Side-chain substitutions in a minibinder against an ACT domain-containing protein

The target is an ACT domain-containing protein from Candidatus Micrarchaeota, possibly a single domain of it: MKEITIVTNNEVGSLAAIAEVLGGVGVNIEAISAYGRDNEAIFRVITNDYTTAVKSLSKLPTVKRVKEADVLIVKLMNRPGELGKMTRRLSNRGVNLESLYIVSRKQDFTEVAVKPQENQFPLAKEILGIK

The starting design is a 77-residue minibinder: SALADILEAAGYEDIDSEVDYAGPYDEDGTKMLALVSAVITLPKTGARFRLTFPVIVPPDEDPDETAKEQLREIISN

Modelled complex:
């Protein structure tokens, strides 16, 4: 599975700008994760068209870097503590996470985007039962 | 919620917000990783998606308020 990682200046309107650019080129957004770090904002986007998204976003003046990256999607039962159980299984085996965010919430399960460190994808897949 | 309030002020619509705790962030359990999220609609395009802000907070602090403070600039128009 792919996500898009976007680094911007930590500026007013960065989220709206990203969403409007993608909407304007017909790219569907399912989920966005956002956080601030230093003077930068980091966005991670789940979308149906990574190539078009990267191309269009690279034209925004506020975007410093944009790239597609691998990400894992995990289905968790909608029960208290399921997210914490998953993260504990990973940490118990020494897996470090670069990102963690909610993609969708369905009636019976929640889809979560999980990005381990690049060298830990095979181990994370094994722990989470992803082929 | 505080996240919902700033999203509404920025013009986003149909906001449904929630918090998911992802477990202790540190060994002492003095801080928790929480995922603060909302499903939102962008009025200009009609796009609807989930926005998540991961936050690290002490157990006695409201993750929603931390997300509001950290996201205010990013979300504003």
């Amino acid at each position: 599975m792919k996500e898009i990682t976007i680094v911007t200046n930590n500026e007013v309107g960065s989220l709206a700008a990203i969403a409007e650019v993608l909407g304007g080129v017909g790219v569907n957004i399912e989920a966005i994760s956002a956080y601030g770090r230093d003077n930068e904002a980091i966005f991670r986007v789940i979308t149906n068209d990574y190539t078009t998204a990267v191309k269009s976003l690279s034209k925004l003046p506020t975007v410093k870097r944009v790239k597609e990256a691998d990400v894992l999607i995990v289905k968790l039962m909608n029960r208290p503590g399921e997210l914490g159980k998953m993260t504990r299984r990973l940490s118990n085996r020494g897996v470090n996470l670069e990102s963690l965010y909610i993609v969708s919430r369905k009636q019976d399960f929640t889809e979560v985007a999980v990005k381990p460190q690049e060298n830990q994808f095979p181990l994370a897949k094994e722990i989470l039962g992803i082929k | 919620s505080a996240l919902a309030d700033i999203l509404e002020a920025a013009g986003y619509e149909d906001i449904d917000s929630e918090v998911d705790y992802a477990g202790p962030y540190d060994e002492d359990g003095t801080k928790m990783l929480a995922l603060v999220s909302a499903v939102i609609t962008l009025p200009k395009t009609g796009a609807r998606f989930r926005l998540t802000f991961p936050v690290i907070v002490p157990p006695d602090e409201d993750p929603d308020e931390t997300a509001k403070e950290q996201l205010r600039e990013i979300i504003s128009n």

The site centres on a target strand, where E30, I32 and A34 form backbone hydrogen bonds with R50 and T52 in the binder's third strand. Around this pairing, binder side chains meet two largely hydrophobic target patches, one made of L15, A19 and I32 and the other of L83, L100, Y101 and I102. The target's charged E20 and R105 border these patches, and the end of the binder's second helix rests near target G13, A41 and F43. All structures and binding effects described here are computed estimates that would need testing by experiment.

1. The first variant carries K44G. In a binder loop, K44 lies against target E20 and forms a salt bridge with it. With K44G introduced, the predicted affinity holds steady, and the starting design stays in place. Glycine makes no lasting target contact, while binder P54 now touches target Y35. The salt bridge probably contributes little, as is common for charge pairs that must compete with water.

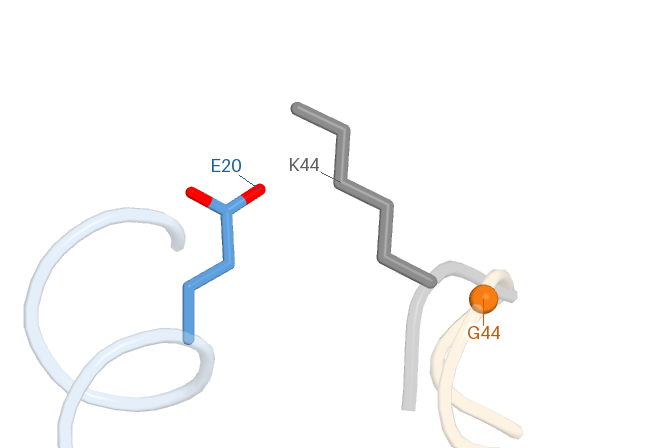
K44G beside target E20, with the old side chain in gray, the new one in orange and the target in blue. Throughout, dashed lines are the polar contacts of just the one model drawn; only those that persist from model to model count as bonds in the text.

2. L51S and T52W change neighbours in the binder's third strand. L51 packs against target L15 and I32, while T52 pairs with the backbone of target I32 and A34, touches Y101 and hydrogen-bonds to the I102 backbone. In predicted binding, this variant falls far short of the starting design and is dropped. It cannot be placed reliably on the target, so its contacts are unknown. Serine removes hydrophobic surface and tryptophan may crowd the paired strands, but their effects cannot be separated.

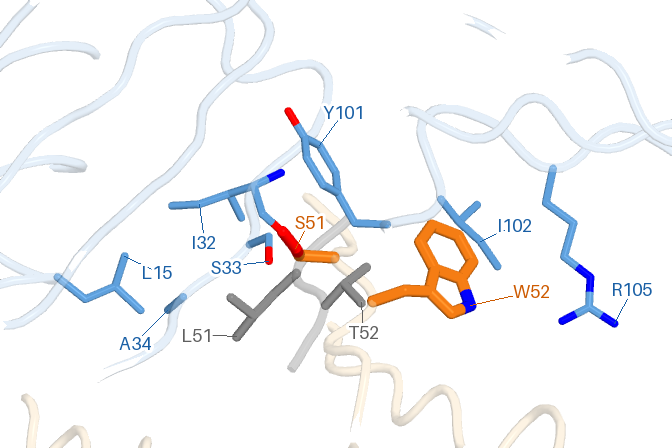
L51S and T52W with target L15, I32, S33, A34, Y101, I102 and R105.

3. P54M sits further along the same strand, where proline only grazes target S33, A34, Y35 and L100. With P54M in place, the binder is predicted to bind better, and this becomes the best design so far. Methionine settles against target S99 and L100. Elsewhere, binder Y12 reaches target L15 and the backbone of binder P24 hydrogen-bonds to target R88, although some other contacts lapse. A longer nonpolar side chain probably covers surface that proline cannot reach, and removing proline may also relax the strand.

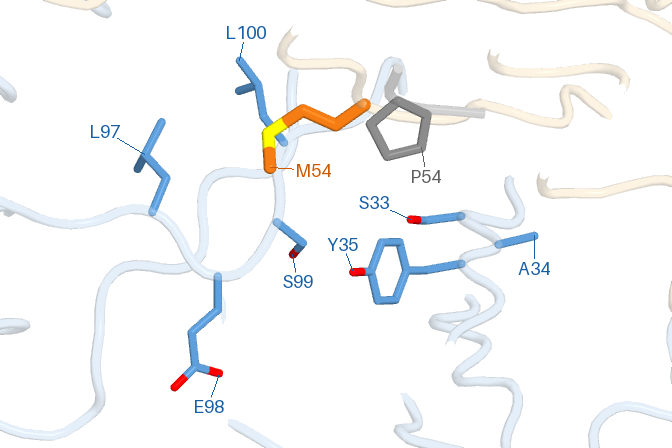
P54M among target S33, A34, Y35, S99 and L100.

4. D26W replaces a binder loop aspartate that just brushes target R88. This variant is computed to bind more weakly than the best design so far and is set aside. Tryptophan lies against target L97 and hydrogen-bonds to its backbone, but binder P24, F53 and L71 lose their respective contacts with target R88, Y35 and A34. The new loop contact may shift the binder at a cost to the wider interface.

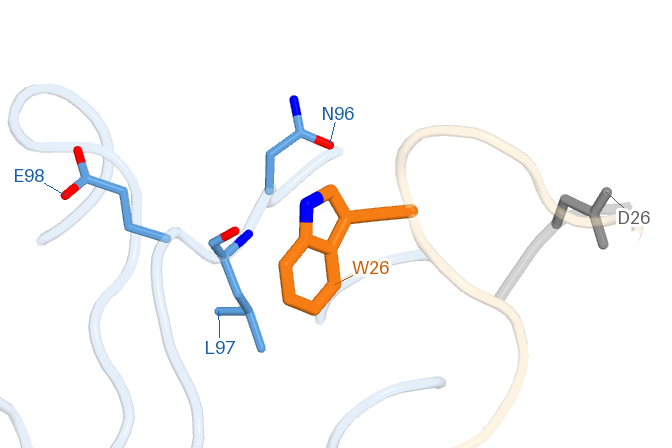
D26W near target N96, L97 and E98, with the previous binder laid onto the new pose.

5. D20A removes a carboxylate in the binder's first strand that forms a salt bridge with target R105. The variant is expected to bind about as well as the best design so far, which stays unchanged. Alanine only skims target L83 and R105, and binder R50 gains a backbone hydrogen bond with target E30. This salt bridge also appears dispensable.

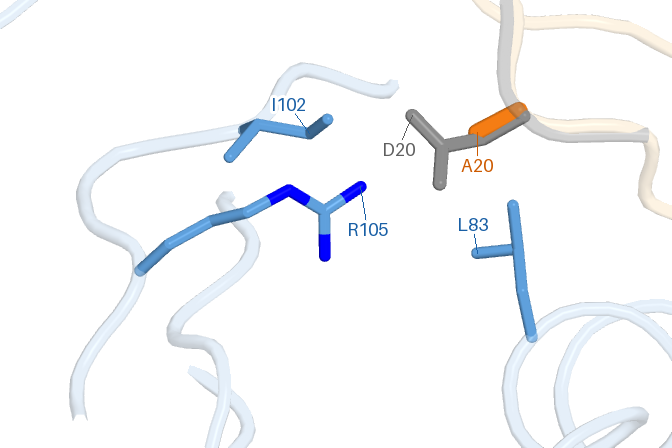
D20A with target L83, I102 and R105.

6. L33V shortens a residue in the binder's second strand that has only marginal contact with target T87 and L100. With this substitution, the predicted affinity falls, so leucine stays. Valine does pack against target T87, yet binder L71 and I74 lose contact with target A34 and N10, and binder P24 loses its bond to target R88. Branching close to the backbone may alter how the binder's sheet sits, though the local contacts do not explain the decline.

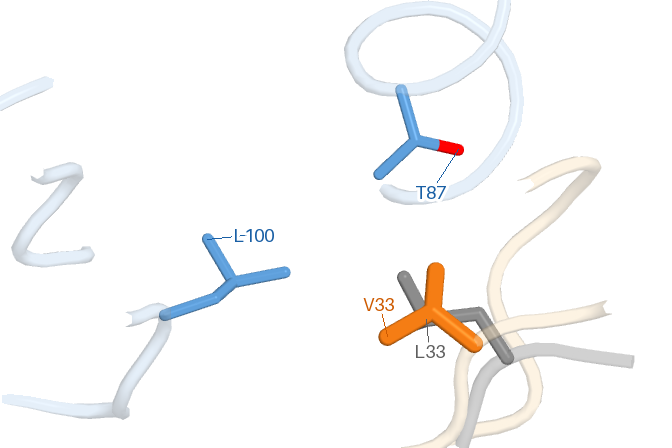
L33V beside target T87 and L100.

7. I74T lies near the end of the binder's second helix. I74 nestles against target N10, S14, A41 and F43, and its backbone hydrogen-bonds with those of S14 and L15. The variant's modelled binding is far weaker than that of the best design so far, and it is discarded. Threonine keeps only the contact with target F43, and the backbone bonds disappear. Although branched like isoleucine, it is probably too small and polar to hold the helix end in this pocket.

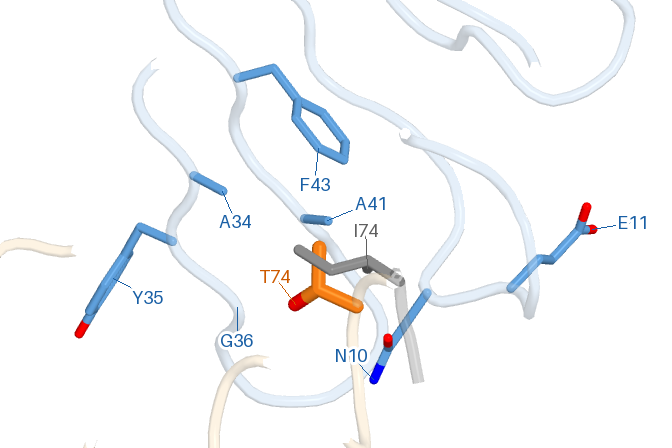
I74T among target N10, A34, G36, A41 and F43.

8. I74H replaces the same isoleucine, in its pocket by target A41 and F43, with a polar ring. With histidine in place, the binder is predicted to bind far worse, and I74 is retained. The new residue touches target G36 and hydrogen-bonds with N10 and the D38 backbone, giving up A41, F43 and the backbone bonds to S14 and L15. The new polar contacts seem a poor exchange for a snug aliphatic fit.

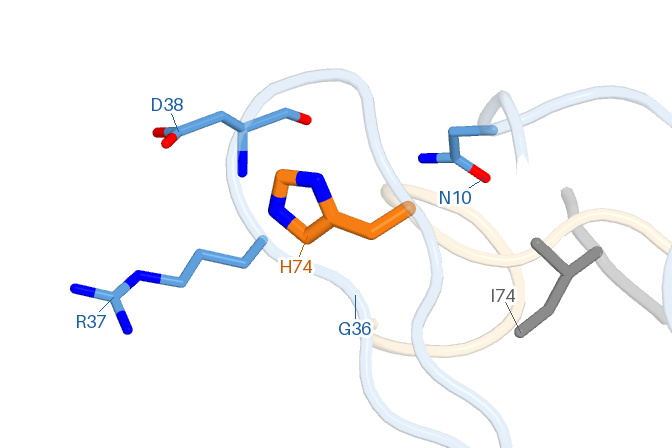
I74H near target N10, G36, R37 and D38, with the previous binder laid onto the new pose.

9. D26Q puts a neutral amide at the binder loop position that lightly touches target R88. This variant binds more weakly in the prediction than the best design so far and is not kept. Glutamine hydrogen-bonds to the backbone of target V95, while binder P24, F53 and L71 lose the same contacts as with tryptophan. Since such different replacements behave alike, aspartate may help position the loop, perhaps through its negative charge near target R88.

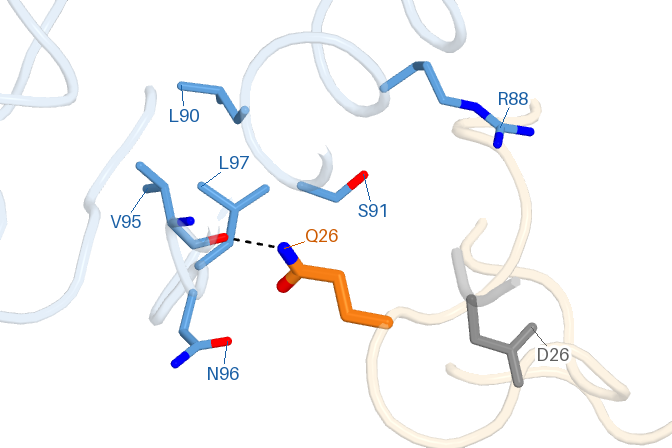
D26Q with target R88, S91, V95, N96 and L97.

10. D26Q is now combined with T45R. Binder D26 grazes target R88, and T45, in another binder loop, rests on target E20. The variant is expected to bind far less tightly than the best design so far, and neither substitution is carried forward. Glutamine touches target S91 and hydrogen-bonds to N96, arginine meets target G23, and binder K44 loses its salt bridge with target E20. The drop exceeds that of D26Q alone, suggesting that T45R adds a cost in this pairing. The lost salt bridge is unlikely to be the whole reason, given the result for K44G.

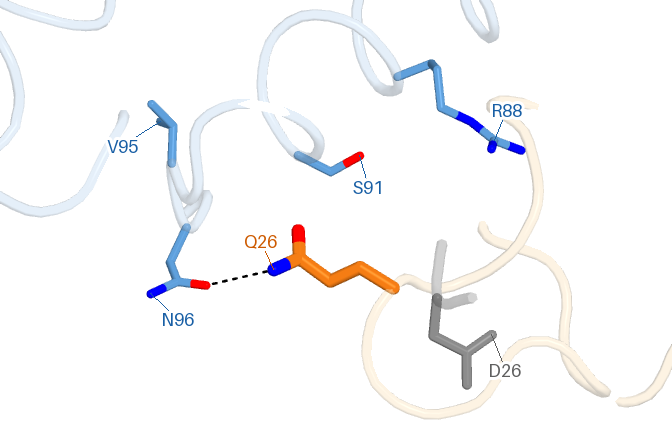
D26Q in the variant that also carries T45R, with target R88, S91, V95 and N96.

11. L42Y and E73K alter the binder's second strand and second helix. L42 touches target A19, and E73 shares a backbone hydrogen bond with target G13. With both introduced, the predicted affinity rises, and they join P54M in the best design so far. Tyrosine spreads over target A16, A19 and E20 and hydrogen-bonds to E20, while lysine lies along target N10, E11 and V12. Binder Y25 also gains contacts with target V95 and L97. The ring may help by covering more of the target helix, and lysine may suit the acidic target E11 better than glutamate does, but neither can be credited alone.

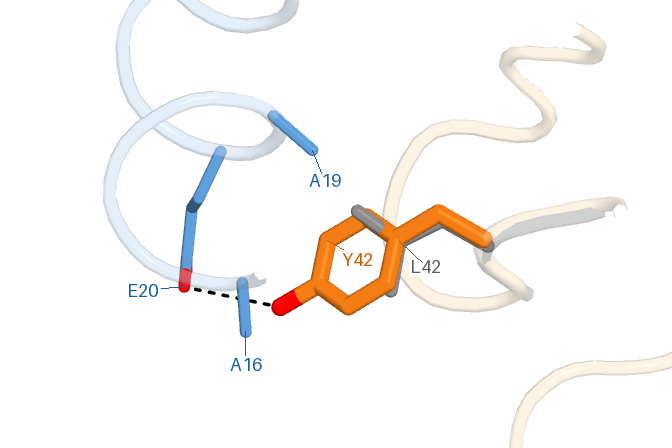
L42Y beside target A16, A19 and E20.

12. I74S places a small polar residue where the binder's isoleucine packs against target N10, S14, A41 and F43. Its predicted binding trails the best design so far by a wide margin, so isoleucine remains. Serine hydrogen-bonds to target N10 and keeps the backbone bond with target L15, but the packing is gone. Together with threonine and histidine, this suggests that the pocket needs a well-fitting hydrophobic side chain, for which hydrogen bonds do not compensate.

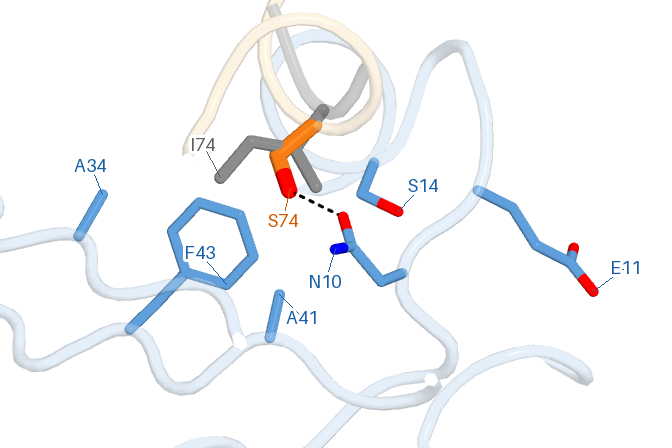
I74S among target N10, S14, A34, A41 and F43.

13. M54H and I75S each make a nonpolar binder residue polar. M54 rests on target S99 and L100, while I75 only brushes target L15. With both in place, the binder is predicted to bind worse, and the pair is dropped. Histidine still contacts target S99 and L100, and serine skims target G13 and L15. Nearby, binder L71 and K73 lose contact with target A34 and E11. Poorer hydrophobic packing or an unsettled helix end could be responsible, and this variant cannot distinguish them.

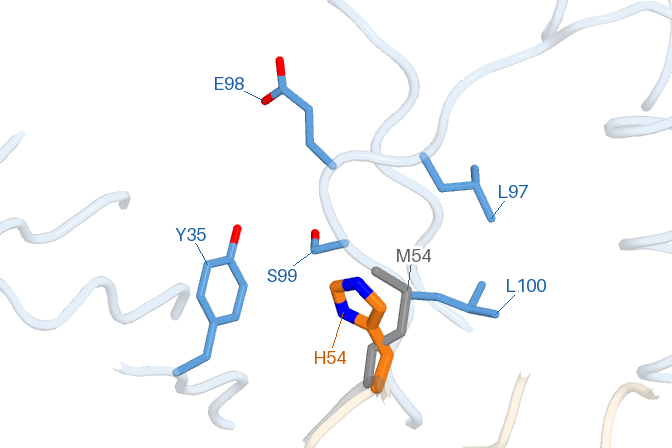
M54H with target Y35, L97, E98, S99 and L100.

14. A22G removes a methyl group from the binder's first strand, where alanine touches target L83 and T87. The variant is expected to bind much as the best design so far does, and alanine is kept. Glycine makes only faint contact with target L83, G84 and T87, and binder Y25 also loses contact with T87. This small area of packing seems to add little.

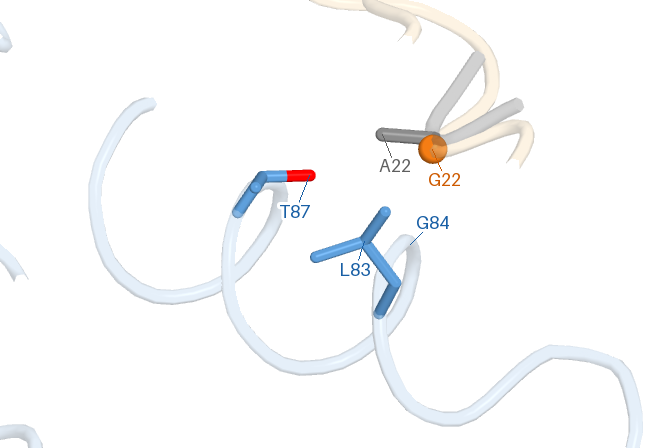
A22G beside target L83, G84 and T87.

15. D20A returns, now in the design containing Y42 and K73, where binder D20 still forms its salt bridge with target R105. The computed affinity is essentially unchanged, and the substitution is not adopted. Alanine has no persistent target contact, and binder E18 loses its own salt bridge with target R105. Binder V19 gains contact with target I102 and R105, as does binder Y21 with target L83. Either the charge pairs are worth little or the new packing offsets their loss.

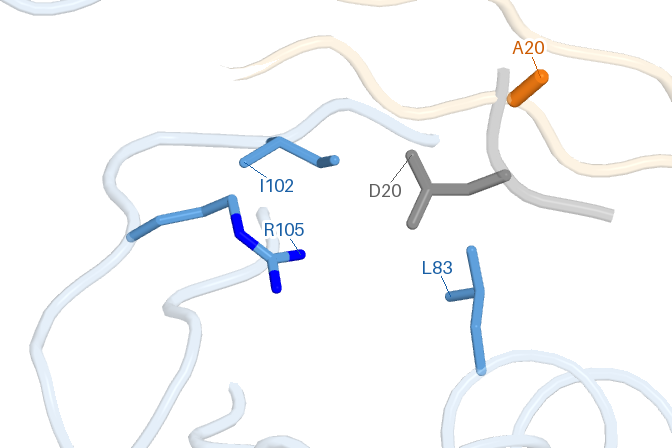
D20A shown with target L83, I102 and R105.

16. L71N puts an amide in the binder's second helix, where leucine lies against target A34. This variant is predicted to bind more strongly than the best design so far, and the substitution is kept. Asparagine hydrogen-bonds to the backbone of target G36. Binder Q70 and F49 gain contacts with target Y35 and E30, while binder Y25 loses those with target T87 and S91. A polar side chain probably works here because it finds a backbone partner within reach.

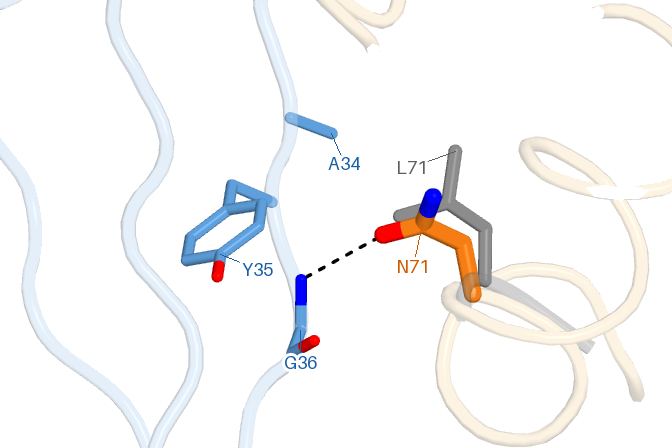
L71N beside target A34, Y35 and G36.

The best design overall is variant 16, which carries L42Y, P54M, L71N and E73K and is predicted to bind far better than the start, with a confidently modelled interface.

Its sequence is: SALADILEAAGYEDIDSEVDYAGPYDEDGTKMLALVSAVITYPKTGARFRLTFMVIVPPDEDPDETAKEQNRKIISN

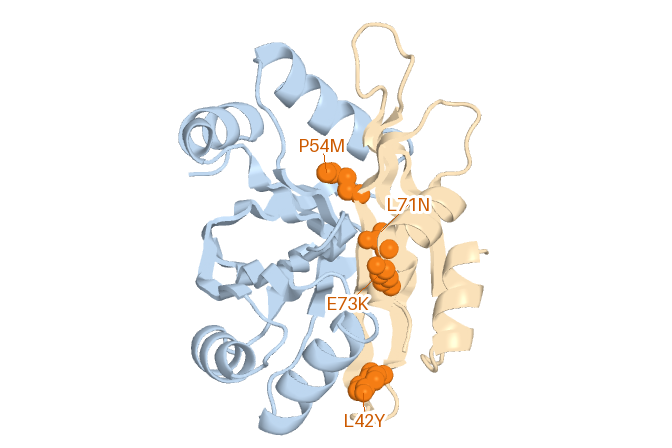
The whole final complex, with the target in pale blue, the binder in pale orange and the side chains that differ from the start as orange spheres.

Against this target, the predictions favor a binder strand paired with the backbone of target E30, I32 and A34 and flanked by hydrophobic packing. Binder F49, L51, T52 and F53 line this strand, and binder L35 covers target L83, L100 and I102, although none of these is varied alone. The clearest side-chain preference is for isoleucine at binder position 74, against target F43. Methionine is favored at position 54, reaching target S99 and L100, and asparagine at 71, bonding to the target G36 backbone. Tyrosine at 42 and lysine at 73 are favored as a pair.

The predictions disfavor polar replacements for binder I74 and the combination of L51S with T52W especially strongly, as they do D26Q with T45R. They also weigh against tryptophan or glutamine alone at 26, valine at 33, and M54H with I75S. The salt bridges of binder D20 and K44 and the methyl group of A22 can each be removed with little predicted effect, so those positions appear to offer the most freedom.